# Nanobody substitutions against profilin from Parabasalia

The target, profilin: MSWTQFIDLLGTNITSAGIFRFDGESLAATKDFSITPEETVKLLDMYNKGSAFLSETFTFKGVEYSILRADSENIQMRYHSAGLMVSKCKSCFIFAYHTDRVQAQNCYEAVVHVANILRSYGY

The starting nanobody, numbered sequentially like the target: EVQLVESGGGLVQPGGSLRLSCTASGMISDKYIMGWYRQAPGNQRELAATITSNDRPKYADSVKGRFTISRDKNTVYLQMNSLKPEDTAVYYCHLLLFGGGFELRSYWGQGTQVTVSS

Predicted complex (target, then binder):
């Protein structure tokens, strides 16, 4: 319940999102938004591989996304005009999805904004 | 014990202004997010504006440019300008208090009525 306030802070520049511990436990999520253990392992492994991972893809709910950019904190992915945005904090990560009705840069900025709040409080 | 005291609601004509305030007492941490949610009859409670203890504000799209949130220590203010009938709601002060770890403490005020009507 208390973690759902961070979903509220993401605003309208996401379609679905969640905040997860590194073991995949959900702290908060929008309706029906979840990740599998396999997806969690893959996401976290992408941060360990650095730029070598940019030629790979990430499959989520049967859709294969291309990696647009990645750094130590943020990974942005695309399938046509829809996308995924992940921001990794010290002890949790935010994972968001947007449809073509949302601009990718706006989703990116919304997720980074909330992630920075979490980082500033030690998460 | 944490308590939230809200004030500033009332009846105002369209285009008018109101200023809400909320003072938190009994907090044991200086790390928090405070702000207002609002609920009109028949609707779900929705975020209107928040501000972090390090002064990062956030606004719902429906109030951007008209509402301004600010803080002074444990008191937050919501300046509501250019009020519309659609802003009519009960406004609830909200405090999210960080104590470390993944347990967060959430506190709500009793609510204050804002009515925008001719």
């Amino acid at each position: 319940m208390s973690w759902t306030q961070f979903i509220d802070l993401l605003g309208t520049n996401i379609t679905s999102a969640g905040i997860f511990r590194f073991d995949g436990e959900s702290l908060a999520a929008t309706k029906d938004f979840s990740i599998t253990p396999e997806e969690t392992v893959k996401l976290l492994d992408m941060y360990n591989k650095g730029s070598a991972f940019l030629s790979e893809t990430f499959t989520f709910k049967g859709v294969e996304y291309s990696i647009l950019r990645a750094d130590s904190e943020n990974i942005q992915m695309r399938y046509h005009s829809a996308g995924l945005m992940v921001s990794k904090c010290k002890s949790c990560f935010i994972f968001a999805y947007h449809t073509d009705r949302v601009q990718a840069q706006n989703c990116y900025e919304a997720v980074v904004h909330v992630a920075n709040i979490l980082r500033s409080y030690g998460y | 014990e944490v308590q939230l005291v809200e004030s500033g609601g009332g009846l105002v004509q369209p285009g008018g202004s109101l200023r809400l305030s909320c003072t938190a007492s009994g907090m044991i941490s200086d790390k928090y997010i405070m702000g207002w949610y609002r609920q009109a009859p028949g609707n779900q409670r929705e975020l209107a504006a928040t501000i972090t203890s390090n002064d990062r504000p956030k606004y719902a799209d429906s109030v951007k440019g008209r509402f301004t949130i600010s803080r002074d220590k444990n008191t937050v203010y919501l300046q509501m300008n250019s009020l519309k009938p659609e802003d009519t709601a009960v406004y609830y002060c909200h405090l999210l208090l960080f104590g470390g770890g993944f347990e967060l403490r959430s506190y709500w005020g009793q609510g204050t009525q804002v009515t925008v009507s001719s």

Every structure and every effect on binding here is a computational prediction, not a measurement.

## N54->L and R56->I

In the binder's CDR2, N54 grazes target S120 and Y121, while R56 hydrogen-bonds to the backbone of target N116. What verdict would you give N54->L with R56->I?

Favourable; predicted binding goes up, and this mutant becomes the current lead. L54 stays at the margin, and I56 gives up the hydrogen bond for a light touch on target H113. Less polar side chains may suit this helix, but the contacts do not explain the gain.

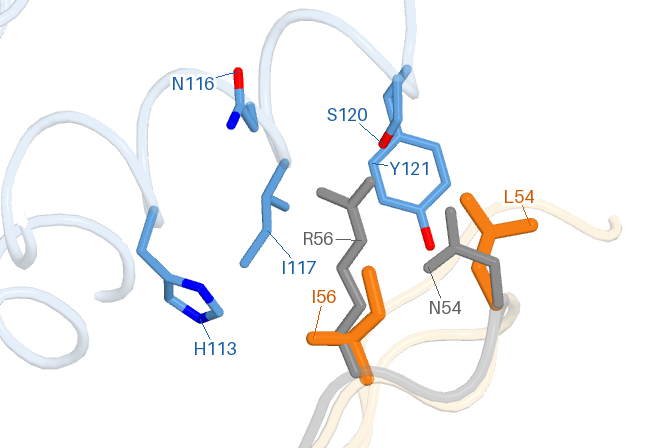
R56->I and N54->L beside target H113, N116, S120 and Y121, with old side chains gray, new ones orange and target residues blue. Throughout, dashed lines are the polar contacts of just the one model drawn; some don't hold up in repeat predictions, and the text doesn't count them.

## T52->F, F98->Y and R105->S

Binder T52 in CDR2 rests against target I117. In CDR3, F98 lies against target F6, Y121 and Y123, and R105 brushes S2. Is the effect of these substitutions on affinity positive, negative, or null?

Strongly negative, by prediction. The mutant cannot be placed reliably on the target. A ring at 52 may be too bulky, or a hydroxyl at 98 unwelcome in the aromatic cluster.

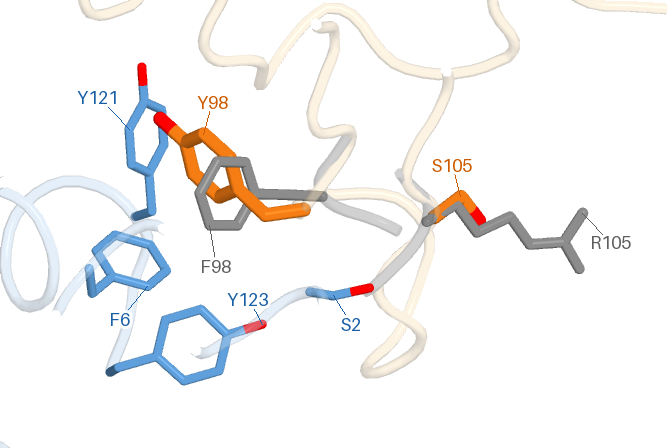
F98->Y and R105->S laid onto the earlier design's pose, near target S2, F6, Y121 and Y123.

## L54->T and L104->V

Binder L54 skims target S120 and Y121. L104, in CDR3, makes a backbone hydrogen bond to target S2 and nestles against S2 and W3. Is the interaction likely to be reinforced by L54->T with L104->V?

No, it is predicted to be undermined. V104 keeps the same partners, and T54 grazes only Y121. The shorter valine may fill its space less well, though the contacts show no clear cause.

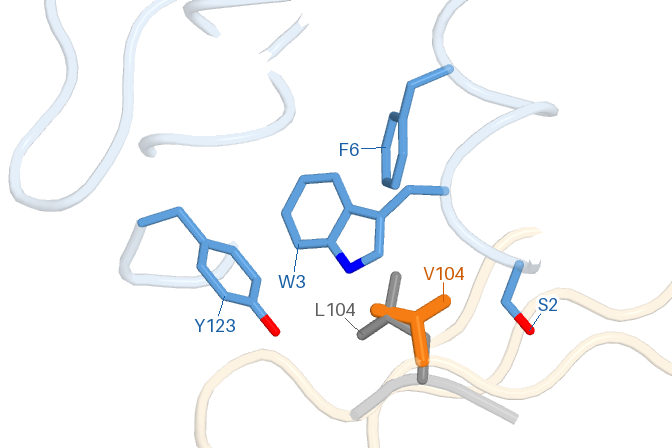
L104->V among target S2, W3, F6 and Y123.

## Y32->L and G101->K

Binder Y32 in CDR1 and G101 in CDR3 make backbone hydrogen bonds to target Y121 and Y123, respectively. How would you judge Y32->L with G101->K?

Very unfavourable; predicted binding drops sharply, and no dependable complex emerges. Backbone bonds need no particular side chain, so one substitution or both may instead disturb the loop shapes that present them.

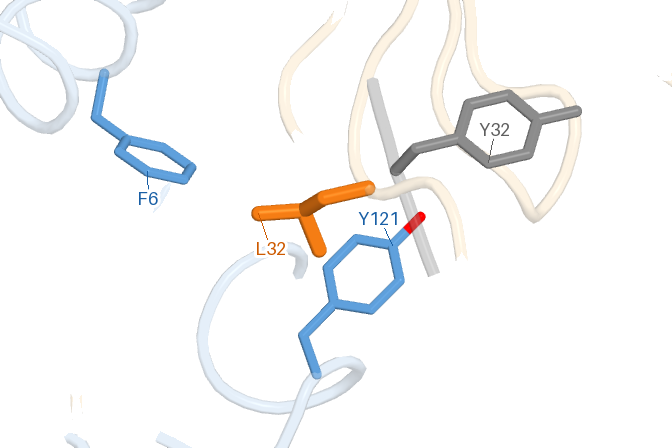
Y32->L laid onto the earlier design's pose, near target F6 and Y121.

## K58->S, L104->Y and R105->E

Binder K58 in CDR2 leans on target L9 and hydrogen-bonds to its backbone. L104 sits against target S2 and W3, and R105 grazes S2. Do these substitutions have a positive, negative, or null effect on affinity?

A large negative effect is predicted. S58 trades L9 for a hydrogen bond to target H113, Y104 hydrogen-bonds to the backbone of S2 and W3, and E105 brushes M1. Binder L96 loses its contact with S2, hinting that tyrosine crowds the start of the target's first helix.

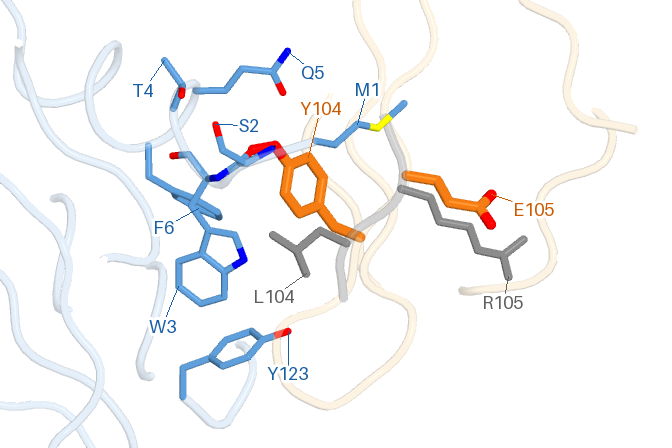
L104->Y and R105->E beside target M1, S2, W3, Q5 and F6.

## I33->L, G100->F and G101->R

Binder I33 in CDR1 contacts target F6. In CDR3, G100 grazes target Y123 and G101 bonds to it through the backbone. Are these substitutions likely to reinforce the interaction?

No, predicted binding is left about as is, and the current lead stays. L33 reaches target Y121 as well as F6, F100 finds no lasting partner, and R101 keeps the backbone bond. Position 101 therefore appears not to require glycine.

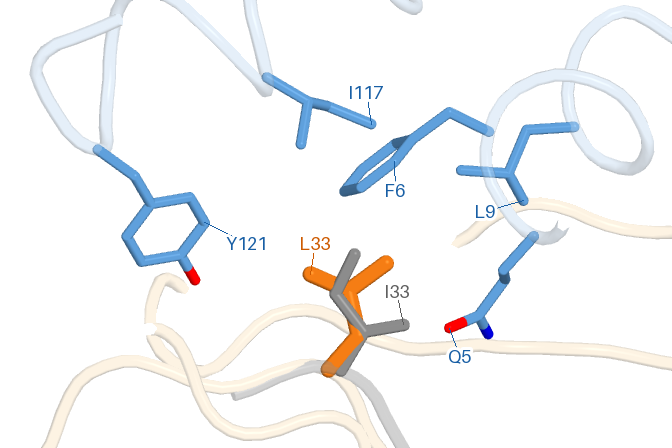
I33->L near target F6, L9, I117 and Y121.

## L54->D, F102->Y and L104->A

Binder F102 in CDR3 sits among target W3, R21, L27, S91 and Y123, with a backbone hydrogen bond to W3. L104 adjoins target S2 and W3, and L54 is peripheral. What is your verdict on this mutant?

Very unfavourable; predicted binding falls steeply, with no trustworthy placement on the target. The pocket around 102 may lack room for a hydroxyl, and alanine removes most of the hydrophobic surface at 104. The new charge at 54 could also contribute.

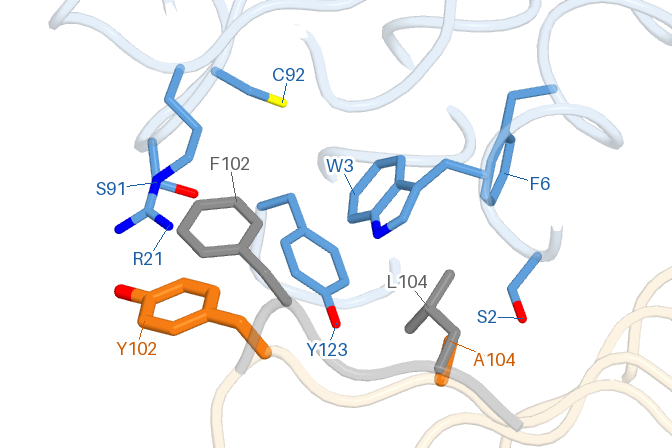
F102->Y and L104->A laid onto the earlier design's pose, among target S2, W3, R21, S91 and Y123.

## L54->N and L104->F

Binder L54 lightly touches target S120 and Y121, while L104 lies against S2 and W3. Is the effect of L54->N with L104->F positive, negative, or null?

Strongly negative for predicted affinity. N54 touches what leucine did. F104 keeps the backbone bond but shifts its packing from S2 toward target F6 and Y123, and binder framework D61 loses its hydrogen bond to target T12. As with tyrosine, a ring at 104 may nudge the binder out of position.

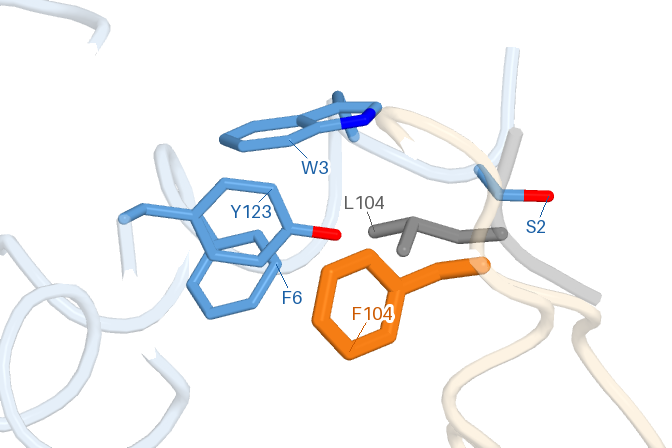
L104->F among target S2, W3, F6 and Y123.

## T50->V, L54->I and L96->Y

In the binder's CDR2, T50 contacts target L9, and L54 skims S120 and Y121. L96 in CDR3 rests on target S2, Q5 and F6. Is this mutant likely to reinforce the interaction?

No, the prediction is that it undermines it. V50 only grazes L9, and I54 stays marginal. Y96 adds hydrogen bonds to the target's helix backbone, but binder Y37 and H94 lose their earlier side-chain bond and packing, respectively, with target Q5. The larger ring may displace its neighbours.

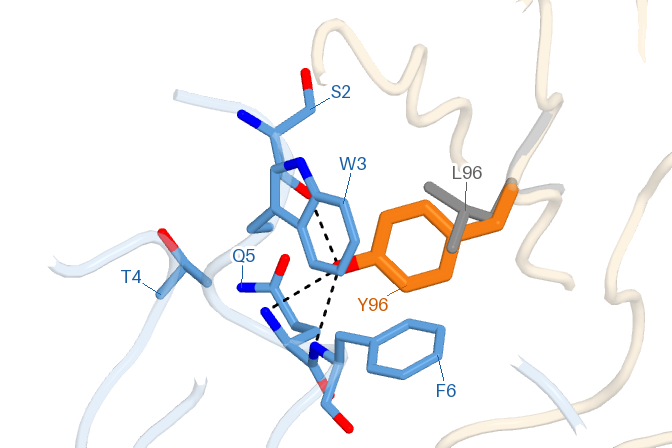
L96->Y against target S2, W3, Q5 and F6.

## Y32->E, S53->T and F98->R

Binder Y32 and the CDR2 residue S53 both hydrogen-bond to target Y121, while F98 lies against F6, Y121 and Y123. What verdict would you give these substitutions?

Very unfavourable; predicted binding goes far down, and the complex cannot be modelled with confidence. Every change borders Y121, and putting charges beside this aromatic patch is a plausible cause.

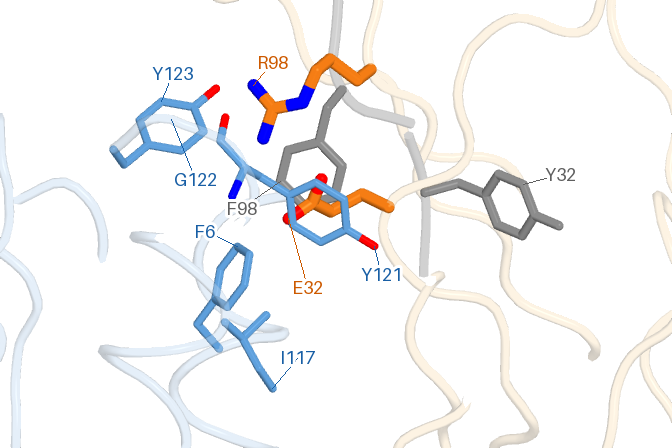
F98->R and Y32->E laid onto the earlier design's pose, near target F6, Y121 and Y123.

## K58->L and G99->L

Binder K58 touches target L9 and hydrogen-bonds to its backbone. G99, in CDR3, has no consistent target partner. Is the effect of K58->L with G99->L positive, negative, or null?

Positive for predicted affinity, so this mutant becomes the current lead. L58 forgoes the hydrogen bond and lies against both L9 and H113, while binder framework L47 moves from target D8 to L9. Hydrophobic cover for L9 probably helps. L99 makes no lasting contact, though it could affect the loop's shape.

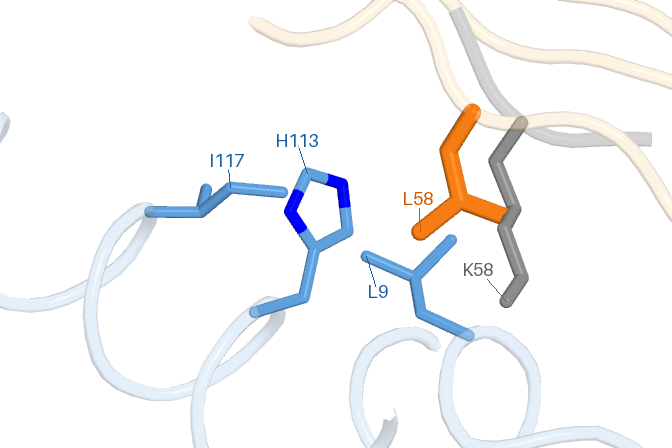
K58->L beside target L9, H113 and I117.

## F98->I and L104->I

Binder F98 contacts target F6, Y121 and Y123, and L104 now contacts S2, W3 and F6. Is the interaction likely to be reinforced by isoleucine at both positions?

No, it is predicted to stay much as it is, and the current lead is kept. I98 loses F6 but holds both tyrosines, and I104 keeps leucine's contacts. Position 98 seems to need hydrophobic bulk more than a ring.

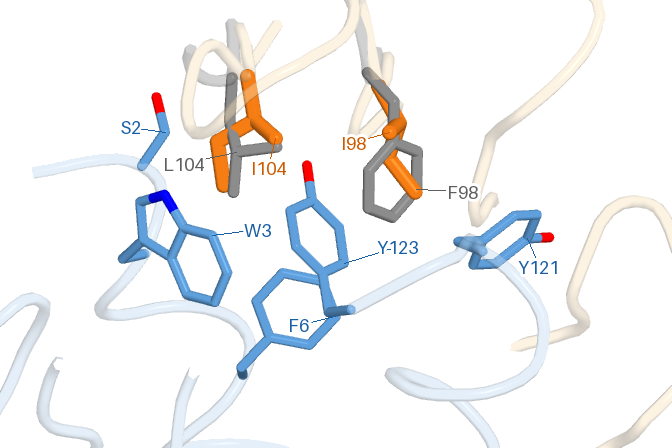
L104->I and F98->I among target S2, W3, F6, Y121 and Y123.

## I33->F, P57->Y and S106->Y

Binder I33 rests on target F6. P57 in CDR2 grazes target H113, and S106 in CDR3 brushes S2 and Q5. How would you rate these aromatic substitutions for binding?

Unfavourable; predicted binding goes down. F33 extends to target I117 and Y121, Y106 engages M1, S2 and Q5, and Y57 finds no stable partner. Meanwhile binder T52 loses I117, and Y37 loses its bond to Q5 and its packing against D8. The added bulk may cost more existing fit than it repays.

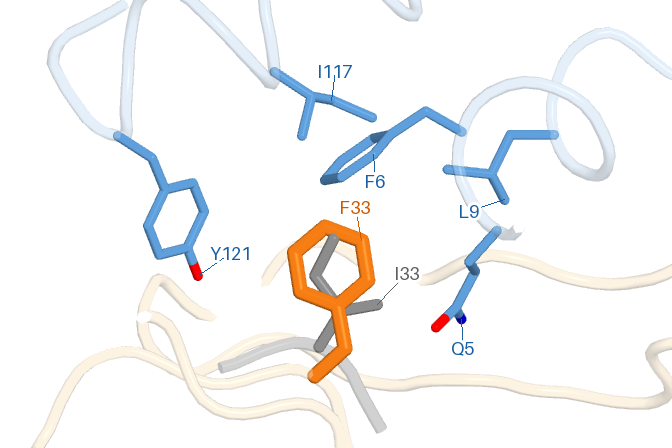
I33->F near target F6, L9, I117 and Y121.

## L54->N, L58->V and R105->K

Binder L54 now rests on target S120, L58 contacts L9 and H113, and R105 grazes S2. Is their replacement positive, negative, or null for affinity?

Positive in the prediction, and this mutant becomes the current lead. V58 keeps only L9, and N54 and K105 touch the target lightly. Binder L104 loses F6, but I56 now meets target I117 and framework W108 meets M1. The compact valine may let its neighbours settle closer. Leucine at 54 appears dispensable.

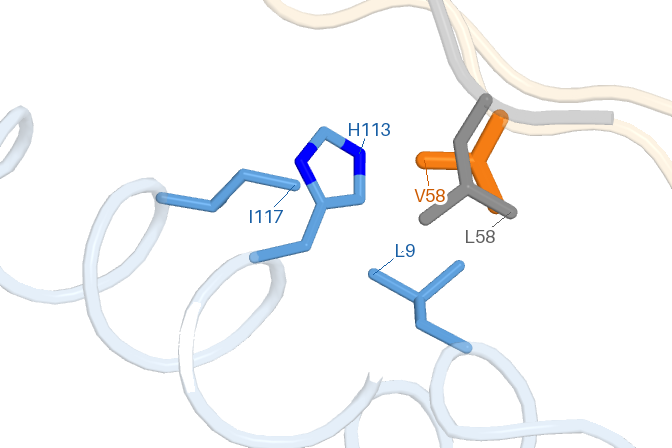
L58->V beside target L9, H113 and I117.

## I33->V, T52->Q and F102->L

Binder I33 contacts target F6 and Y121, T52 contacts I117 and Y121, and F102 fills the pocket between W3, R21, L27, S91 and Y123. Is this mutant likely to reinforce the interaction?

No, it is predicted to undermine it severely, leaving no reliable binding arrangement. Leucine may underfill the pocket, valine shortens the reach of 33, and glutamine may be too long for 52. Their shares cannot be separated.

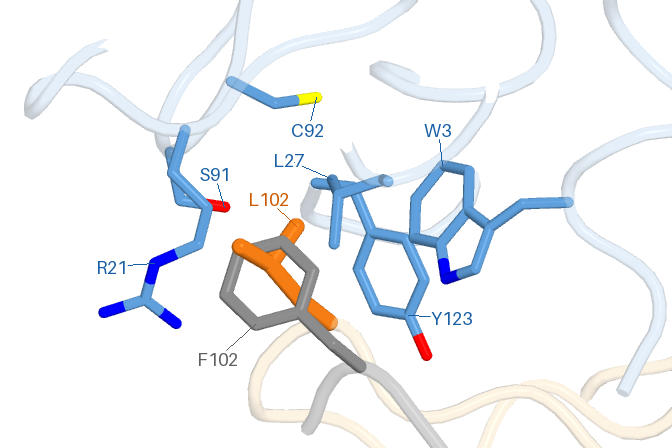
F102->L among target W3, R21, L27, S91 and Y123.

## V58->K and K105->R

Binder V58 sits against target L9, and K105 brushes S2. What verdict would you give restoring the starting residues at both positions?

Unfavourable; predicted binding goes down. K58 still touches L9 and R105 still grazes S2, but the contacts of binder I56 with I117 and W108 with M1 disappear. This fits a preference for a compact hydrophobic residue at 58, although 105 may share responsibility.

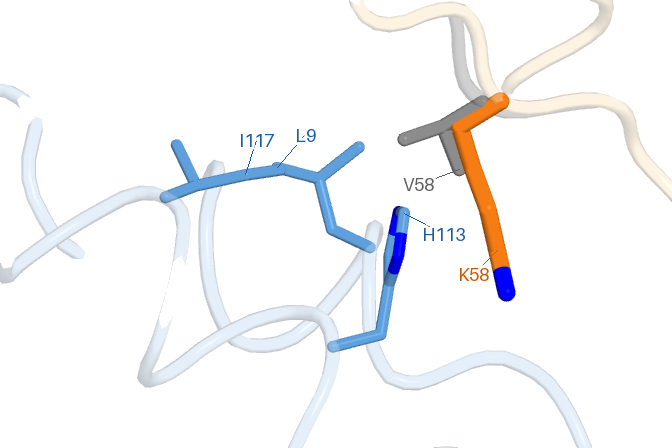
V58->K beside target L9, H113 and I117.

## What this target wants

The best design carries R56->I, K58->V, G99->L and R105->K, with N54 restored. It is predicted to bind far better than the start, through a confidently modelled interface.

Its sequence: EVQLVESGGGLVQPGGSLRLSCTASGMISDKYIMGWYRQAPGNQRELAATITSNDIPVYADSVKGRFTISRDKNTVYLQMNSLKPEDTAVYYCHLLLFLGGFELKSYWGQGTQVTVSS

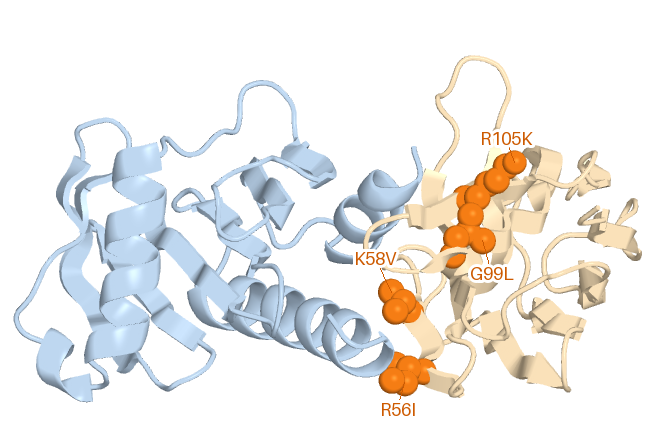
The whole final complex, with the target pale blue, the binder pale orange and side chains that differ from the start as orange spheres.

The predictions favour a snug, largely hydrophobic cover for the target's first and last helices. Binder F102 fills the pocket by target W3, L96 covers S2, Q5 and F6, and I33 and F98 meet F6 and Y121. Target Y121 also takes hydrogen bonds from binder Y32 and S53, while framework Y37 and D61 bond to target D8 and T12.

They favour aliphatic side chains at binder positions 56 and 58, facing target I117 and L9, with valine best placed at 58 among the mutants tried. Position 104 suits leucine or isoleucine, position 98 phenylalanine or isoleucine, and position 52 its small threonine.

They disfavour mutants with rings at binder positions 96 or 104, polar or charged groups at 98, larger residues at 52, or replacements for Y32 or F102. Since every substitution came with others, these preferences remain inferences. Extra contacts alone do not ensure better predicted binding, especially when they displace existing ones.